Client: Which surface does this antibody Fv cover on its target, a rosid UBC core domain-containing protein?

Target: MEISEHSVQKKSAPSGSKTDWEGGYFPLTLNFSEEYPSKPPKCKFPNGFFHPNVYPSGIVCLSILSERGGWRPSITVKQILVGIQDLLDQPNATDAAQTEGHQLYVSNPNEYRKRVQQQVLQYPQSL

Starting design: VH: QVQLVQSGAEVKKPGASVKVSCKAFGYTSTALEFHWVRQAPGQGLEWVGWIVLDNGATNYAQKFQGRVTMTRDTSISTAYMELSRLRSDDTAVYYCARFHLALLSLDIWGQGTMVTVSS VL: DIQMTQSPSSVSASVGDRVTIACRASESVRRYLNWYQQRPGKAPQLLIYAYENLQSGVPSRFSGSGSGTDFTLTINSLQPEDFATYYCQQSKSDLLTFGGGTKLEIK

Folding the sequences together gives this model.
Amino acid sequence: MEISEHSVQKKSAPSGSKTDWEGGYFPLTLNFSEEYPSKPPKCKFPNGFFHPNVYPSGIVCLSILSERGGWRPSITVKQILVGIQDLLDQPNATDAAQTEGHQLYVSNPNEYRKRVQQQVLQYPQSL
Amino acid sequence: QVQLVQSGAEVKKPGASVKVSCKAFGYTSTALEFHWVRQAPGQGLEWVGWIVLDNGATNYAQKFQGRVTMTRDTSISTAYMELSRLRSDDTAVYYCARFHLALLSLDIWGQGTMVTVSS
Amino acid sequence: DIQMTQSPSSVSASVGDRVTIACRASESVRRYLNWYQQRPGKAPQLLIYAYENLQSGVPSRFSGSGSGTDFTLTINSLQPEDFATYYCQQSKSDLLTFGGGTKLEIK
């Protein structure tokens, strides 16, 4: 088993469009089993990380990270990181991994946005 | 905001080869995965294959095995598709498209490159 | 390879009509089914991903439904700009395949 540590961040889009996730530096760990690359790594944010497609444990729910889903042995670590980065502001509403995040995303978008913004402030870029 | 810009139209004779390019703008990551899809005049979409910019990994539809080669140049965020031993039924518009890893879909398409194969 | 079969191959309809387009996969593709719209002379554009999710900017009159092998694209209250060709496409395999397309024409 091998563990690697990363930070996932959202920067300003070239068109000047902003996401509510902009400015956050979110720690992410990737745990590689002995069966990698036949099996995907487990990708984990901190426990309790707020996102509709992140389990309460911090495990990321994304199709390319699923053995029975879109995982392919050719998928690179860079692709995993970009896939998770894109997932942040494009949640999959049909894959609820946490109740609170999912319920806010689908039913109370203003409160969802506030919770995302509050979380971003807790993960500033650290030098 | 990613844009895919393809090389210009090509006219080829049977037996020749063609190499089409697809350059990504507004995106600096080597995580890009390019898919090539063609469309003969009046026909549907036909998937040709994919290439991962980062490591150059490829996969091709069985129909094109042995005739298609996909390559890339990571320094200019460009993918290439070369089709050899051209036949008249290879006449088509060839599209490149970005495969979005969170959506598992082709969310950004190039403008297409018309390749005409005639004697 | 996973074969994708669309029906009908063409449909004539009027502005304001409700149109449904069917797509069948030769084996289960689970939720990994996409829909694309292609206007004449243009590149295809992503319309729906993961069988039911609208791409950003797609009007709510479009919807997707289905499961496993059988999928439907529905357009409610057809608009002039909706007259195009529609393709389904599976992403269950890394060897992607498209349906044959459905041409939607003005009646």

Consultant: It covers the target helix bearing Lys78, Gln79, Val82 and Asp86, plus loops around Ser63, Arg72 and Gln90. Binder residues carry HC or LC for heavy or light chain; unlabelled residues are the target's. Numbering is sequential along each chain. All structures and effects here are computed predictions, not measurements.

Client: What does HC L103R + LC N53S do? HC Leu103 has no steady contact, and LC Asn53 grazes Asn92 and Thr94.

Consultant: The modelled interface improves, making this the working design. HC Arg103 hydrogen-bonds to Gln90, while LC Ser53 still only grazes its neighbours. Arginine's polar reach may help, though neither mutation is isolated.

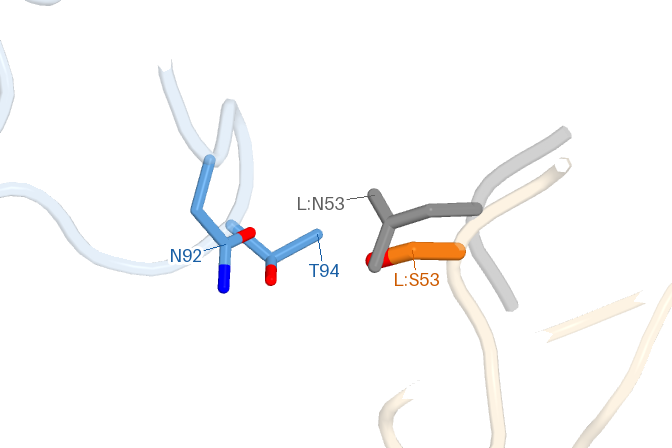
LC N53S beside Asn92 and Thr94, with the old side chain gray, the new orange and target residues blue. Dashes in these pictures mark polar contacts in a single prediction; the discussion ignores those that don't recur across predictions.

Client: And HC R103A + HC L104D, where the old residues touch Gln90 and Ser63, respectively?

Consultant: Predicted binding is greatly reduced, so both are dropped. No reliable pose emerges; losing a hydrogen bond and burying a charge are possible causes.

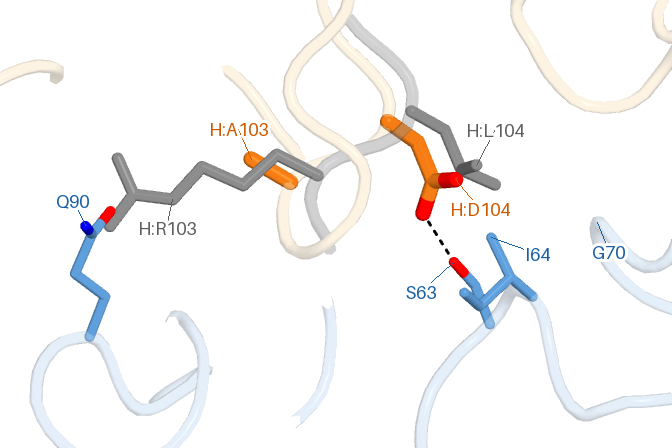
HC L104D + HC R103A with Ser63, Ile64, Gly70 and Gln90.

Client: HC Val52 rests against Gln79, and HC Arg103 bonds to Gln90. What about HC V52L + HC R103K?

Consultant: The pair is predicted to destabilize the complex severely and is discarded. Both changes look conservative, but without a trustworthy pose, contacts cannot explain the result.

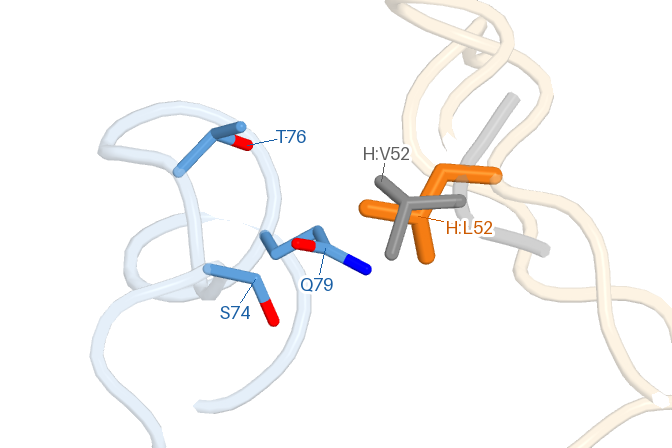
HC V52L near Ser74, Thr76 and Gln79.

Client: HC F99L + LC R31T? HC Phe99 lacks steady contact; LC Arg31 hydrogen-bonds to Thr94 and salt-bridges Asp95.

Consultant: This is predicted to strengthen binding, and both carry forward. Neither new residue holds the target, but HC Thr30, HC Ala31 and HC Asp54 regain Lys78 contacts lost with the first design. Releasing one edge may let the other settle.

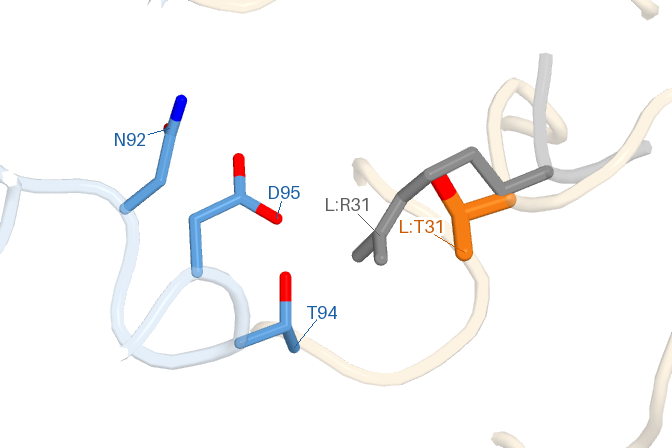
LC R31T with Asn92, Thr94 and Asp95.

Client: Take LC R30H + LC Y32V + LC Y49F. LC Arg30 contacts Arg68, LC Tyr32 covers Ser63 and Gly69, and LC Tyr49 brushes Pro91.

Consultant: Predicted binding is improved, and the working design takes all three. LC His30 keeps the packing and backbone hydrogen bond with Arg68, plausibly with less charge repulsion. The other two make no steady contact, while HC His100 gains packing against Asp86.

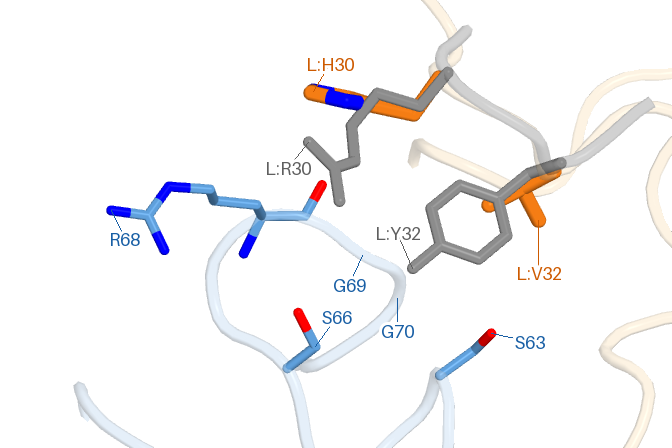
LC Y32V + LC R30H around Ser63, Arg68 and Gly69.

Client: What of HC Y27I + HC S29G + HC E33Q + LC E52L? HC Tyr27 touches Pro14, HC Ser29 grazes Val82, HC Glu33 bonds to Arg72 and Gln79, and LC Glu52 touches Thr94.

Consultant: The modelled interface deteriorates, so none stays. HC Ile27 and HC Gly29 lack contacts, while LC Leu52 still meets Thr94. HC Gln33 loses the Arg72 salt bridge and Gln79 hydrogen bond, and HC Ala31 lets go of Gln79 and Val82. A looser hold on the helix may be responsible.

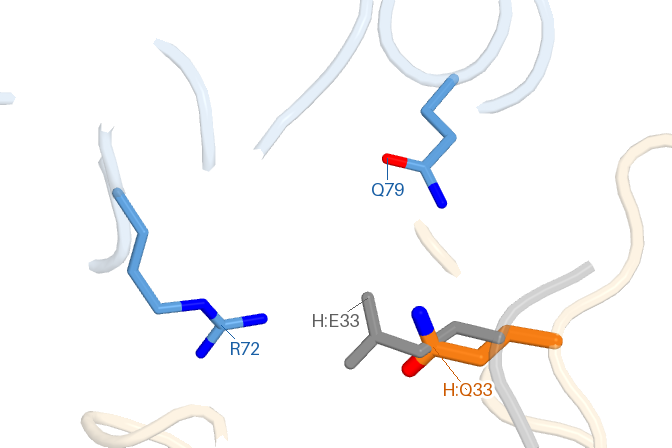
HC E33Q with Arg72 and Gln79.

Client: HC A102R + HC R103L + LC Q55H? HC Ala102 lies against Asp86 and Leu87, HC Arg103 against Gln90, and LC Gln55 has no steady partner.

Consultant: These are predicted to weaken binding sharply and are dropped. HC Arg102 adds Leu62 and Gln90 contacts, the other two make none, and HC His100 loses its Gln90 hydrogen bond. The bulky arginine may disturb its neighbours.

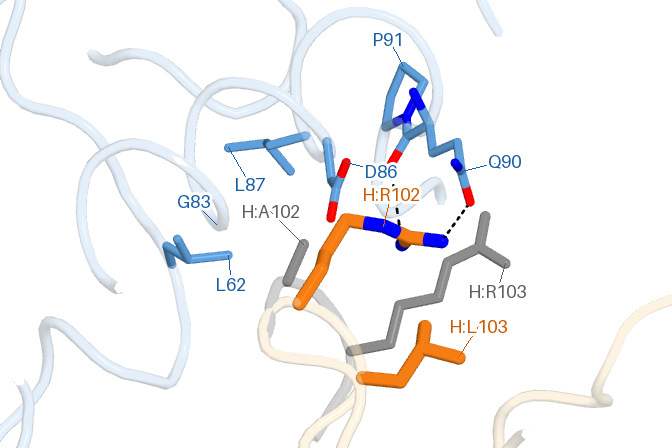
HC A102R + HC R103L among Leu62, Asp86, Leu87 and Gln90.

Client: HC T30D + HC A102T changes that same alanine and a threonine hydrogen-bonded to Lys78. What happens?

Consultant: Predicted binding falls steeply; the working design stands. HC Asp30 salt-bridges Lys78, but HC Thr102 meets Leu62 and Gly83 instead of Asp86 and Leu87. Even a small branched side chain may fit poorly there.

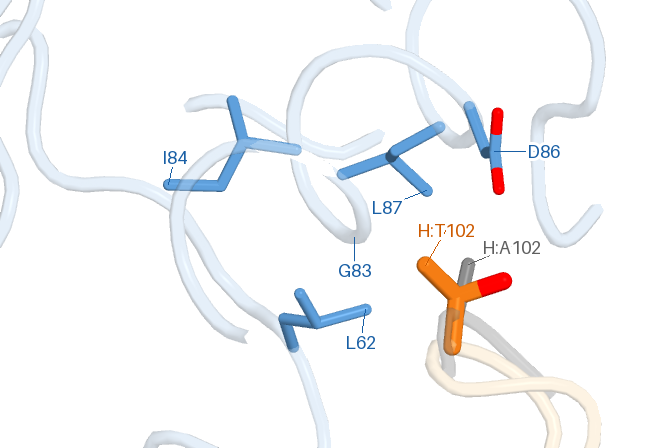
HC A102T with Leu62, Gly83, Asp86 and Leu87.

Client: And HC A31L + HC L101F + LC A50I? HC Ala31 touches Lys78, Gln79 and Val82, HC Leu101 the latter two, and LC Ala50 skims Asn92.

Consultant: The set is predicted to destabilize the complex and is left behind. The pose shifts: HC Leu31 loses contact, HC Phe101 meets Ile64, Ile75 and Gln79, and LC Ile50 meets Ser63. HC Glu33 loses both its bonds, perhaps because added bulk displaces the binder.

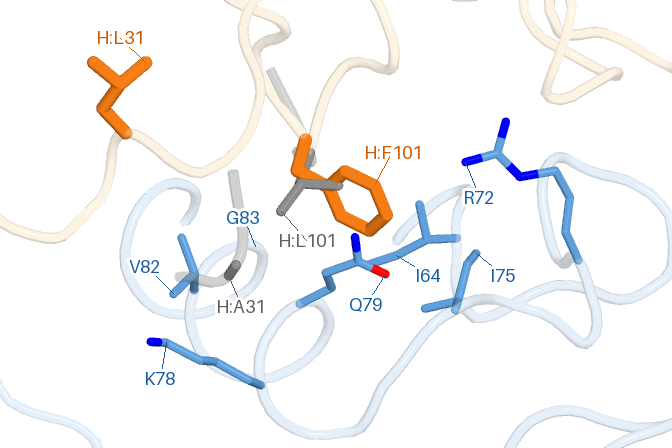
HC L101F + HC A31L near Ile64, Ile75, Gln79 and Val82.

Client: HC Y27T + HC A31S + HC V52Y + HC R103K? In order, the old residues touch Pro14, the helix around Gln79, Gln79 itself and Gln90.

Consultant: The modelled interface deteriorates badly, and nothing is kept. With no dependable pose, the cause is uncertain, though this again combines a larger residue at HC 52 with HC Lys103.

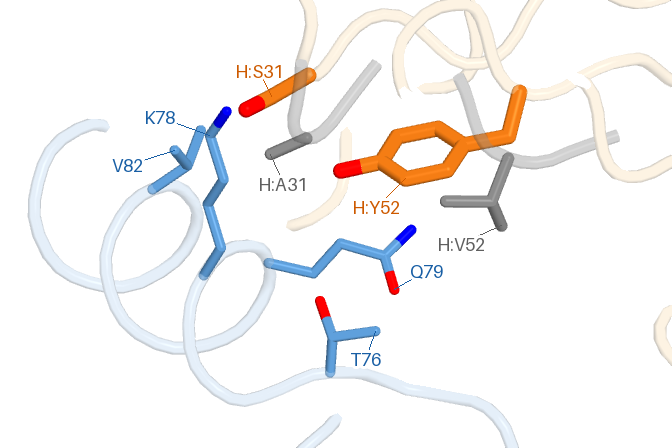
HC A31S + HC V52Y beside Thr76, Lys78, Gln79 and Val82.

Client: HC Leu101 leans on Gln79 and Val82, and LC Asp94 on Arg72. How does HC L101T + LC D94E fare?

Consultant: Predicted binding is much reduced, so neither stays. LC Glu94 keeps Arg72 and hydrogen-bonds to Ser74; HC Thr101 bonds to the Gly83 backbone. These bonds may not repay the lost leucine packing.

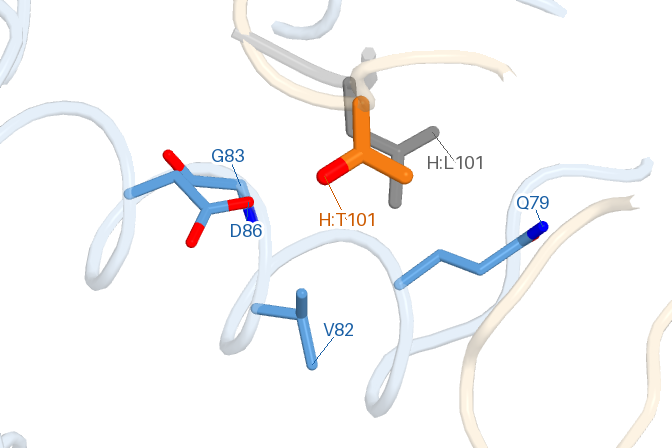
HC L101T with Gln79, Val82 and Gly83.

Client: Consider HC T28I + HC E33D + HC H100L + LC H30Y. HC Thr28 lacks contact, HC Glu33 holds Arg72 and Gln79, HC His100 holds Asp86 and Gln90, and LC His30 holds Arg68.

Consultant: Predicted binding is about unchanged, and the working design remains. HC Ile28 stays free, HC Asp33 keeps only the Gln79 bond, and HC Leu100 and LC Tyr30 keep packing but lose hydrogen bonds. New contacts elsewhere, with Pro91, Asn92 and Arg72, may compensate.

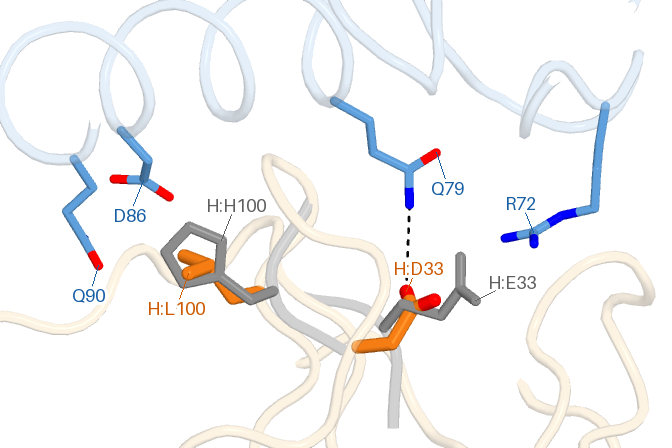
HC H100L + HC E33D with Arg72, Gln79, Asp86 and Gln90.

Client: HC A102R + LC E52S + LC D94E? The alanine touches Asp86 and Leu87, the glutamate Thr94, and the aspartate Arg72.

Consultant: This is predicted to weaken binding greatly and is set aside. LC Ser52 loses contact, and LC Glu94 adds a Ser74 backbone bond. HC Arg102 again bonds to Gln90 while HC His100 loses it, suggesting crowding.

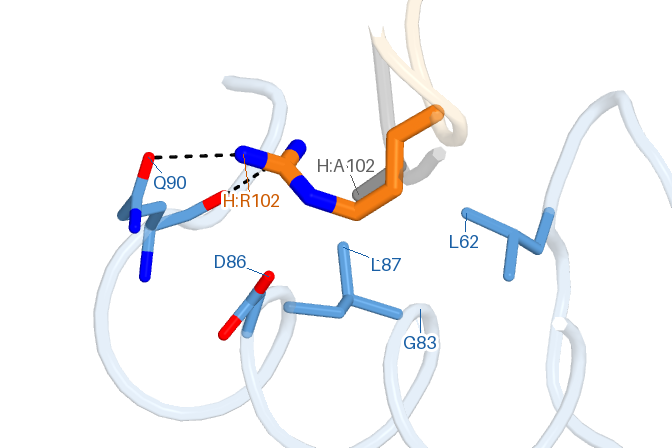
HC A102R among Leu62, Asp86, Leu87 and Gln90.

Client: What about HC T30Y + HC A31Q? HC Thr30 hydrogen-bonds to Lys78; HC Ala31 nestles against Lys78, Gln79 and Val82.

Consultant: The modelled interface deteriorates markedly, so both go. HC Tyr30 merely rests on Lys78, and HC Gln31 retains only Val82. Larger residues probably spoil the close fit.

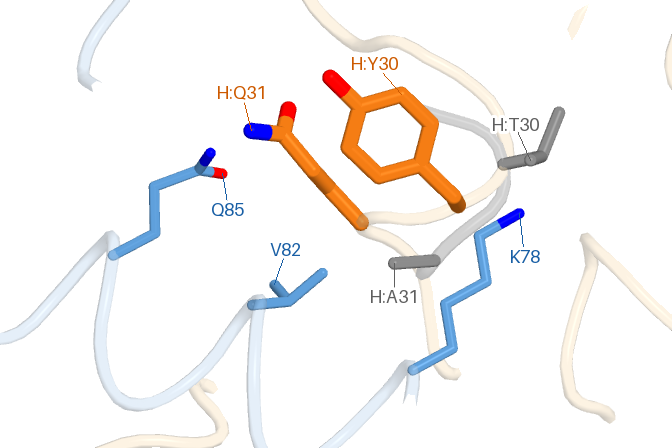
HC A31Q + HC T30Y near Lys78, Val82 and Gln85, with the old binder laid onto the new pose.

Client: And HC L104V + LC E52S + LC Q55H + LC S93G? HC Leu104 touches Ser63 and Ile64, LC Glu52 touches Thr94, and the others lack steady contacts.

Consultant: Together they are predicted to stabilize the complex and join the working design. HC Val104 and LC Val32 meet Gly70, and HC Trp50 gains Ser74. LC Ser52 grazes Thr94, LC Gly93 grazes Arg72, and LC His55 stays free. Smaller side chains may let this target loop sit closer.

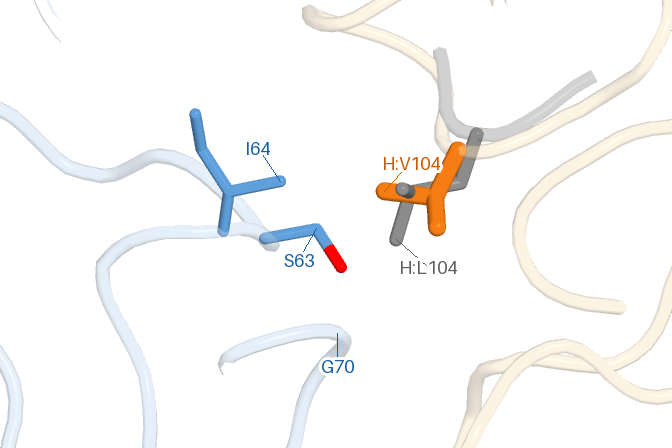
HC L104V with Ser63, Ile64 and Gly70.

Client: HC R103L + HC V104I + LC F49Y + LC Y51A? HC Arg103 now brushes Gln90 and Pro91, HC Val104 touches Gly70, LC Phe49 touches Asn92, and LC Tyr51 is free.

Consultant: Predicted binding is reduced, and none is retained. HC Ile104 adds Ser63 and Ile64, HC Leu103 and LC Tyr49 only graze the target, and LC Ala51 stays free. HC Trp50 loses Ser74, so the snug loop fit may be partly undone.

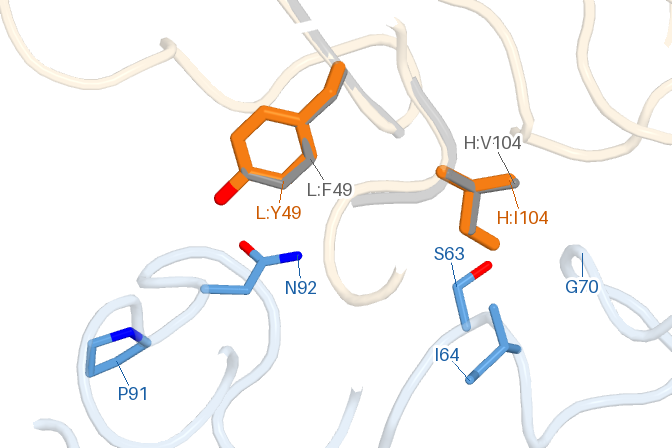
HC V104I + LC F49Y near Ser63, Ile64, Gly70 and Asn92.

Client: Which design is best overall?

Consultant: The working design completed by HC L104V + LC E52S + LC Q55H + LC S93G. Its interface is confidently modelled, and predicted binding is far better than at the start.

Final design: VH: QVQLVQSGAEVKKPGASVKVSCKAFGYTSTALEFHWVRQAPGQGLEWVGWIVLDNGATNYAQKFQGRVTMTRDTSISTAYMELSRLRSDDTAVYYCARLHLARVSLDIWGQGTMVTVSS VL: DIQMTQSPSSVSASVGDRVTIACRASESVHTVLNWYQQRPGKAPQLLIFAYSSLHSGVPSRFSGSGSGTDFTLTINSLQPEDFATYYCQQSKGDLLTFGGGTKLEIK

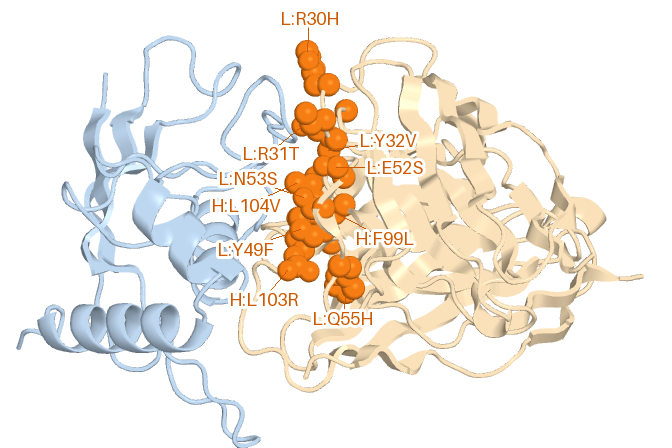
The final complex, with the target pale blue, the binder pale orange and side chains differing from the start as orange spheres.

Client: So what does this target want from a binder?

Consultant: The predictions favor a close fit along the helix: small HC Ala31 and HC Ala102, with aliphatic HC Leu101 against Gln79 and Val82. They favor acidic partners for the target's basic residues, HC Asp54 for Lys78 and HC Glu33 and LC Asp94 for Arg72, which aromatic HC Trp50 also covers. Polar HC Thr30, HC Glu33 and HC His100 hydrogen-bond to Lys78, Gln79 and Gln90, respectively, and LC Ser53 to Asn92 and Thr94. Compact valines at HC 104 and LC 32 suit Gly70, and LC His30 suits Arg68.

Mutations always come in groups here, so single-position preferences are inferences. Still, the predictions argue against enlarging HC 31, HC 52 or HC 102, replacing HC Leu101 or HC Arg103, or putting an acid at HC 104. They favor preserving the fit on the helix over adding contacts that disturb it.